# Tuning a minibinder against a sigma factor region 4 protein

The target, an RNA polymerase sigma factor 70 region 4 type 2 domain-containing protein from Amycolatopsis: MTTGSPTRPVASWRPAETDLPGRMLTLVYRVAMQTGRSQRTSTALCRRVLAAAPEVDRRCRNAAAERQVRARVLVALRADLAPRIERARLDAALHDAVLLDEVAQLPPRQRFALWSTAVDRLTTAELATRTGWTPPQIARLLRAALRTVTSGATLPE

The starting 67-residue minibinder: MTNKEILEFIDAFEKAGSKEERKAVVEEAKKAHEEAKKSGVFKSGKSDYYAAEPIQKKFIHILELLA

Predicted complex (target, then binder):
Amino acid sequence: MTTGSPTRPVASWRPAETDLPGRMLTLVYRVAMQTGRSQRTSTALCRRVLAAAPEVDRRCRNAAAERQVRARVLVALRADLAPRIERARLDAALHDAVLLDEVAQLPPRQRFALWSTAVDRLTTAELATRTGWTPPQIARLLRAALRTVTSGATLPE
Amino acid sequence: MTNKEILEFIDAFEKAGSKEERKAVVEEAKKAHEEAKKSGVFKSGKSDYYAAEPIQKKFIHILELLA
């Protein structure tokens, strides 16, 4: 049951917490695991990175402010891992994690449309059949989703 | 493709007035993807502004579905 908490009603779609601290914890953990860190090492990394970015605990006014805090987390995370991981591999993992954070924040129908087509490889006809949405509606949802995730999925220098 | 280029392709795709024009945008996006691949940006680590290769492939796939 949703109580303003991060629990989502969409069935198997539970990629991340909805609040900023939970999202940043998930982001750091994903990068750590994708780059071969153990669960124990990943937990320690989360503690270090979040300690280095105390802004995570502050209330943000809007999505742009949250993205600035995320950029601080990414800088701290990159600095911590850079000595151990090839730069290209690390940046790919960081980019993937940022993209997933953007996807997690999409409005529910946009997120479902994007995931269904990009990950589950449904055609628009299959998605229309499953949802009852029209092809023009699906096109609008996918274009909006693509704009949002592309605009937000950038790495700080 | 850079993230900026992807946004530009989305704009062009939305403004396209026909199926033929939408397909042309898709072909341009494919060309940009192949050029990035041939230049070695995905192997060199000097691709801070480029979308990751798998993401570019997923982007093109979705545009193909919509064209």

The binder's first helix lies against target residues Leu146, Arg147 and Thr150, while its third covers a largely nonpolar surface including Leu99, Ala139 and Leu142. A binder loop reaches toward the target's Asp91 and Glu157.

All structures and binding effects here are predicted by computation, not measured. Each mutant is compared with the parent sequence, meaning the best design so far. Residues numbered up to 67 below are the binder's, and higher numbers are the target's.

## 1. What does lysine in place of Leu7 do?

Predicted affinity falls. Leu7, in the first helix, rests against Arg147 and Thr150, and the mutant cannot be placed reliably on the target. A positive charge probably sits poorly beside the arginine.

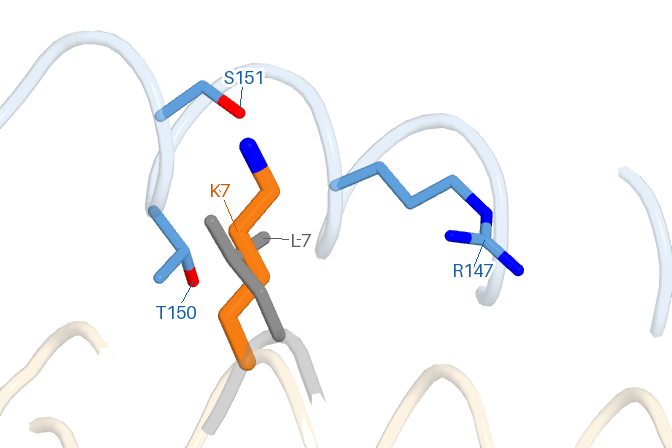
Lysine (orange) in place of Leu7 (gray), overlaid on the parent's pose, with target residues Arg147, Thr150 and Ser151 in blue. Dashes in these pictures mark polar contacts in a single prediction; the text counts only contacts that most of the models share.

## 2. How about asparagine in place of Asp11?

The mutation lowers predicted affinity and leaves the binding mode uncertain. Asp11, one turn along, forms a salt bridge with Arg147. Asparagine is similar in size but neutral, suggesting that the charge matters.

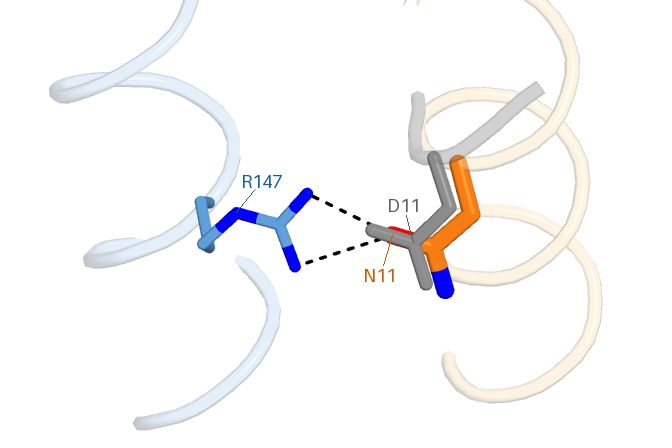
Asparagine in place of Asp11, beside target Arg147.

## 3. What comes of tyrosine in place of Ile6 and phenylalanine in place of Ile62?

Predicted affinity drops. Ile6 touches Thr150, and the third helix's Ile62 meets Leu142 and Leu146. The rings may be too bulky, but with no dependable model of the pair, neither can be singled out.

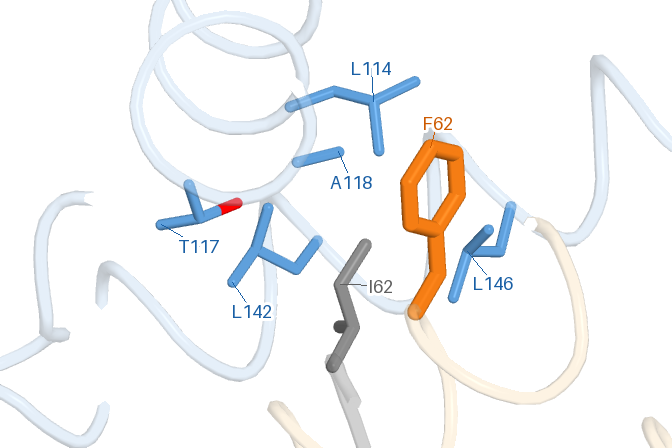
Phenylalanine in place of Ile62, near target Leu114, Leu142 and Leu146.

## 4. What about glutamine in place of Glu14 and arginine in place of Asp48?

Together they reduce predicted affinity. Glu14 pairs with Arg147, while the loop's Asp48 lies near the similarly charged Asp91. Losing the salt bridge may outweigh any relief of repulsion, though the mutant's contacts are unresolved.

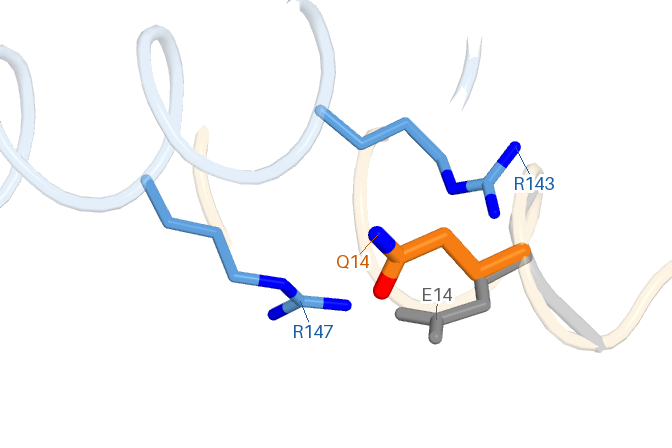
Glutamine in place of Glu14, overlaid on the parent's pose beside target Arg143 and Arg147.

## 5. How does glutamine in place of Ile62 fare?

Predicted affinity declines, and no trustworthy complex emerges. A polar amide is probably a poor substitute for isoleucine against the oily side chains of Leu142 and Leu146.

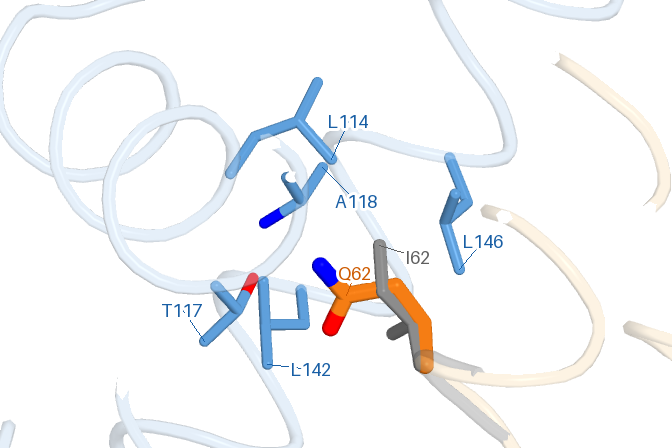
Glutamine in place of Ile62, overlaid on the parent's pose near target Leu142 and Leu146.

## 6. What follows from tryptophan in place of Phe13 and valine in place of Asp48?

The result is a fall in predicted affinity. Phe13, in the first helix, only grazes Arg143, and valine removes a negative charge near Asp91. These contacts do not explain the loss, and the mutant's placement is unclear.

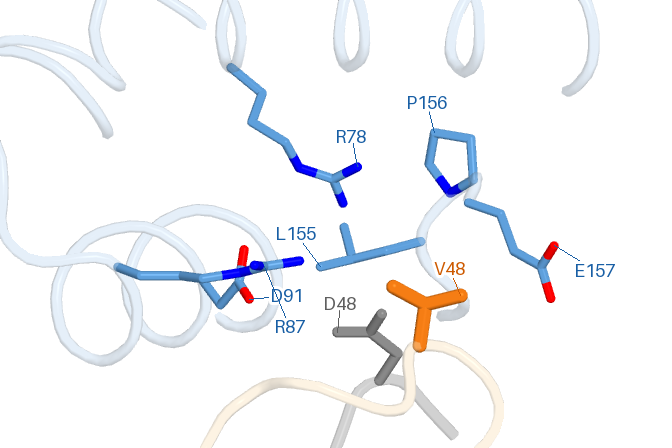
Valine in place of Asp48, with target Arg87, Asp91 and Glu157.

## 7. What happens with glutamate in place of Leu7?

Predicted affinity falls, with no convincing bound arrangement. Glutamate could in principle pair with Arg147, yet both charges now lose here. Leucine's nonpolar contact with Arg147 and Thr150 seems to be what counts.

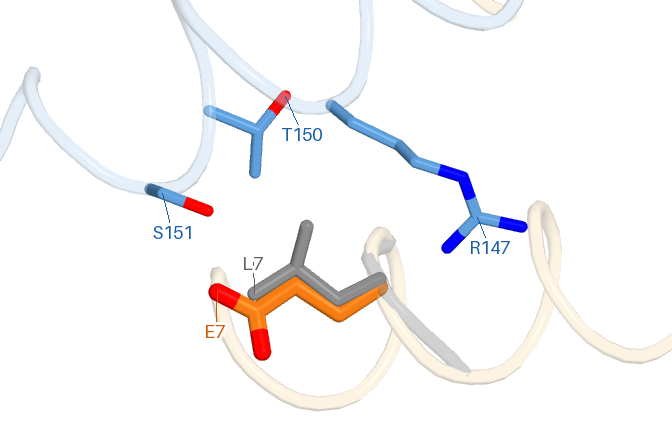
Glutamate in place of Leu7, overlaid on the parent's pose near target Arg147 and Thr150.

## 8. How about serine in place of Leu7 with glutamine in place of Ile62?

This pair lowers predicted affinity and cannot be positioned with confidence. It puts polar groups where the parent sequence has hydrocarbon against Thr150 and Leu146. Glutamine already loses alone, so serine's share is unknown.

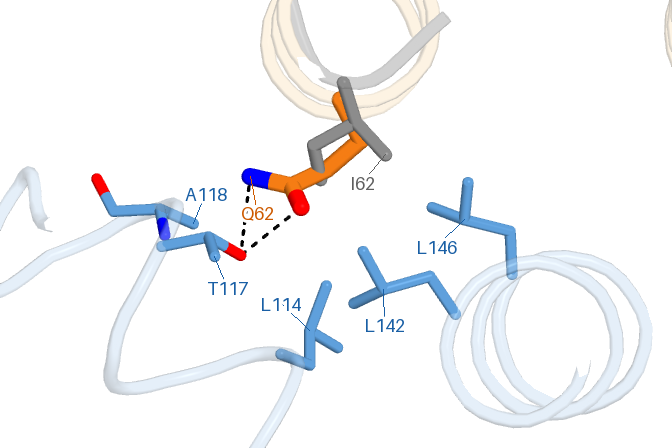
Glutamine in place of Ile62, near target Thr117, Leu142 and Leu146.

## 9. What does isoleucine in place of Leu66 do?

Predicted affinity rises, and this mutant becomes the parent sequence. At the end of the third helix, isoleucine keeps leucine's contacts with Ala139 and Leu142. Elsewhere, Arg143 gains packing from Phe13 and a salt bridge from Glu14, and Ile62 reaches Thr117. The different branching may let both helices settle more closely.

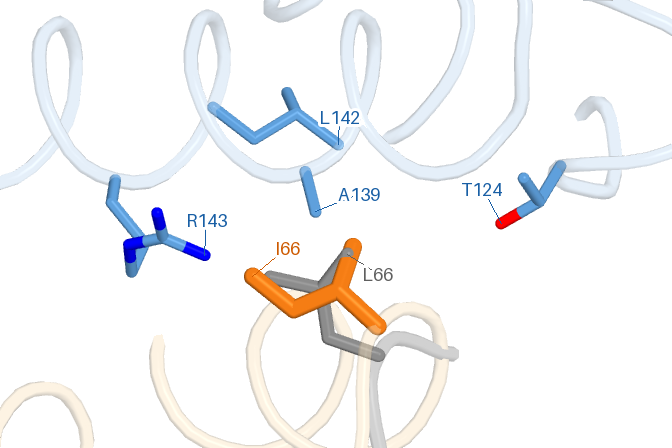
Isoleucine in place of Leu66, near target Ala139, Leu142 and Arg143.

## 10. What about leucine in place of Ile55?

Predicted affinity goes up, so leucine is carried forward. Both side chains meet Leu99 from the third helix. A better shape match is plausible, but the contacts show no difference.

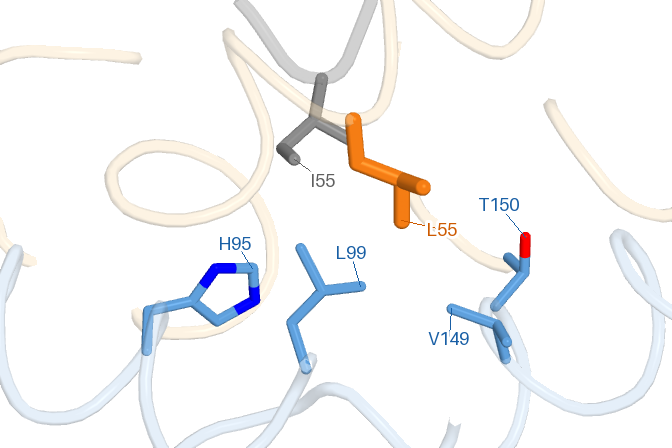
Leucine in place of Ile55, near target His95, Leu99 and Thr150.

## 11. How does tyrosine in place of Asp48 fare?

Predicted affinity falls sharply. Asp48 has no stable target partner in the current parent sequence, and the mutant has no reliable placement, so contacts leave the drop unexplained.

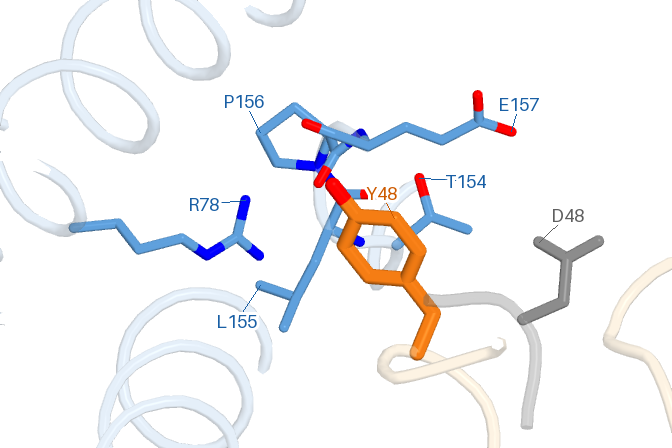
Tyrosine in place of Asp48, overlaid on the parent's pose near target Leu155 and Glu157.

## 12. What comes of leucine in place of Ala51 and proline in place of Leu65?

A large fall in predicted affinity follows, with the binding mode unresolved. In the parent's loop, Ala51 makes a backbone hydrogen bond to His95, while Leu65 leans on Thr117. Proline may disrupt the third helix, though either mutation could be responsible.

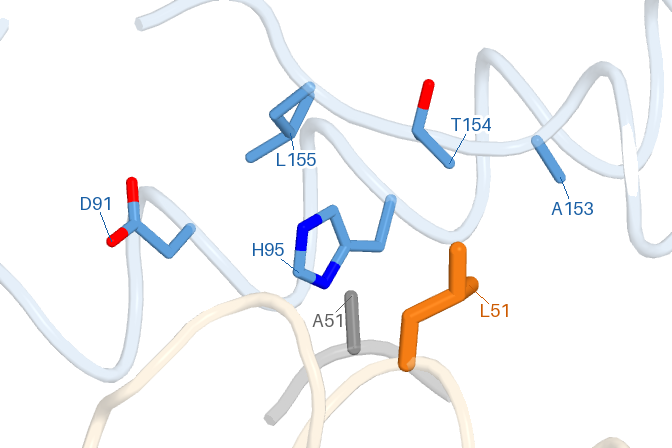
Leucine in place of Ala51, near target Asp91, His95 and Leu155.

## 13. What happens with tyrosine in place of Asp48 and serine in place of Ala52?

Predicted affinity rises sharply, and both mutations are kept. Unlike the unpartnered aspartate, Tyr48 lies against Leu155 and Glu157. Ser52 sits against His95, which alanine only brushes. Asn3 also gains contact with Thr154, and Ser47 hydrogen-bonds to Asp91.

Tyrosine alone loses heavily on the same parent sequence, so serine makes the difference, perhaps by arranging the loop so the ring can dock. Serine alone is untested.

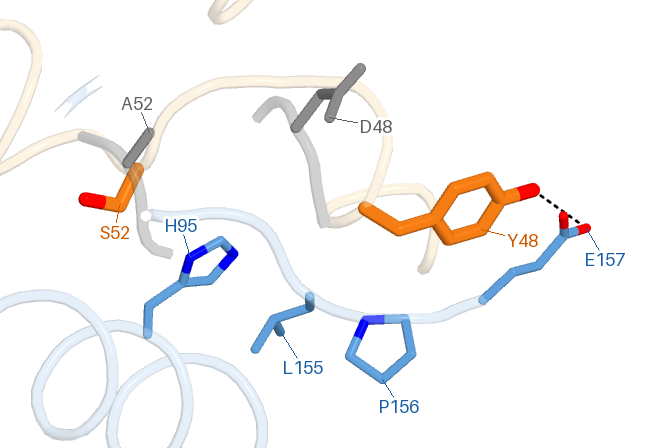
Tyrosine in place of Asp48 and serine in place of Ala52, with the parent overlaid on the new pose, near target His95, Leu155 and Glu157.

## 14. What does tryptophan in place of Asp11 do?

It sends predicted affinity steeply down. The salt bridge to Arg147 disappears, tryptophan finds no lasting contact, and Glu14 loses its bridge to Arg143. As with asparagine, the missing negative charge is the likely cause.

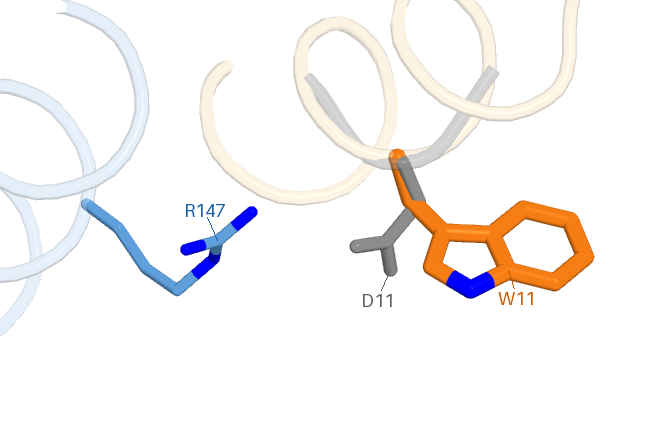
Tryptophan in place of Asp11, beside target Arg147.

## 15. How about valine in place of Phe59?

Predicted affinity rises, and valine joins the parent sequence. Phe59 by now only skims Leu146, whereas valine nestles against it, as does Leu63. The smaller side chain may seat the third helix better, although Lys58 loses its hydrogen bond to the backbone of Ala118.

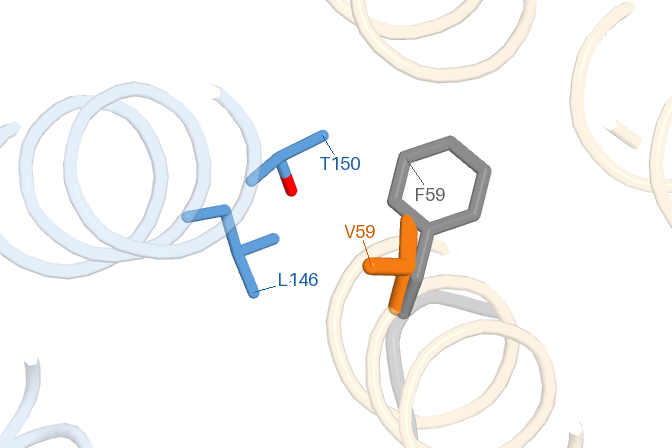
Valine in place of Phe59, near target Leu146 and Thr150.

## 16. What follows from valine in place of Leu7 and arginine in place of Tyr49?

Predicted affinity drops heavily. The shorter valine keeps Thr150 but loses Arg147, and neither residue at loop position 49 holds a steady contact. Lost packing would fit the other Leu7 mutants, but arginine may also contribute.

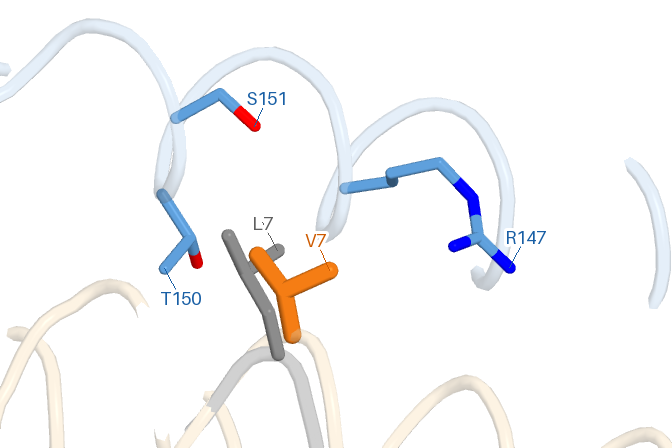
Valine in place of Leu7, near target Arg147, Thr150 and Ser151.

## 17. What about leucine in place of both Ile6 and Lys58?

Predicted affinity climbs, and both leucines stay. Position 6 keeps Thr150, while position 58 moves from Ala118 to Leu114, a natural nonpolar partner. Leu55 gains Thr150 and Tyr48 renews its contact with Leu155, while His61 leaves Arg121 and Ile62 leaves Ala118. The benefit cannot be assigned to either mutation alone.

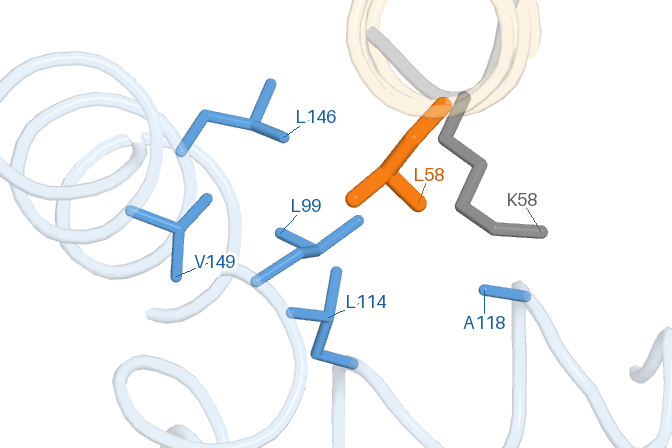
Leucine in place of Lys58, near target Leu99, Leu114 and Ala118.

## What this target wants from a binder

Mutant 17 is the best overall, with a confidently modelled interface and predicted affinity far above the start: MTNKELLEFIDAFEKAGSKEERKAVVEEAKKAHEEAKKSGVFKSGKSYYYASEPLQKLVIHILELIA

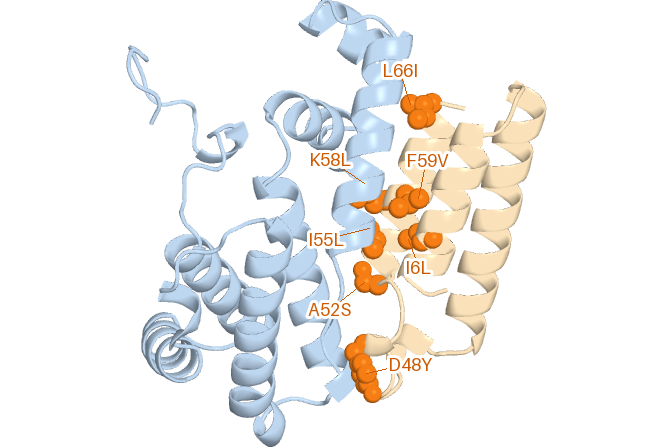
The final complex, with the target pale blue, the binder pale orange and side chains that differ from the start as orange spheres.

On the first helix, the predictions favor nonpolar side chains at 6, 7 and 10 against the patch formed by Leu146, Arg147 and Thr150. Acidic residues at 11 and 14 pair with Arg147, Phe13 covers Arg143, and Asn3 hydrogen-bonds to the target's backbone.

On the third helix, they favor aliphatic side chains of the appropriate shape. Val59, Ile62 and Leu63 surround Leu146, while Leu55 meets Thr150, Leu58 meets Leu114, Leu65 meets Thr117 and Ile66 meets Ala139. In the loop, Tyr48 is favored when Ser52 accompanies it.

The predictions argue against charge at 7, removing the acid at 11 and a polar residue at 62. Aromatic rings at 6 and 62 and proline at 65 also look risky, though that evidence comes only from paired mutations.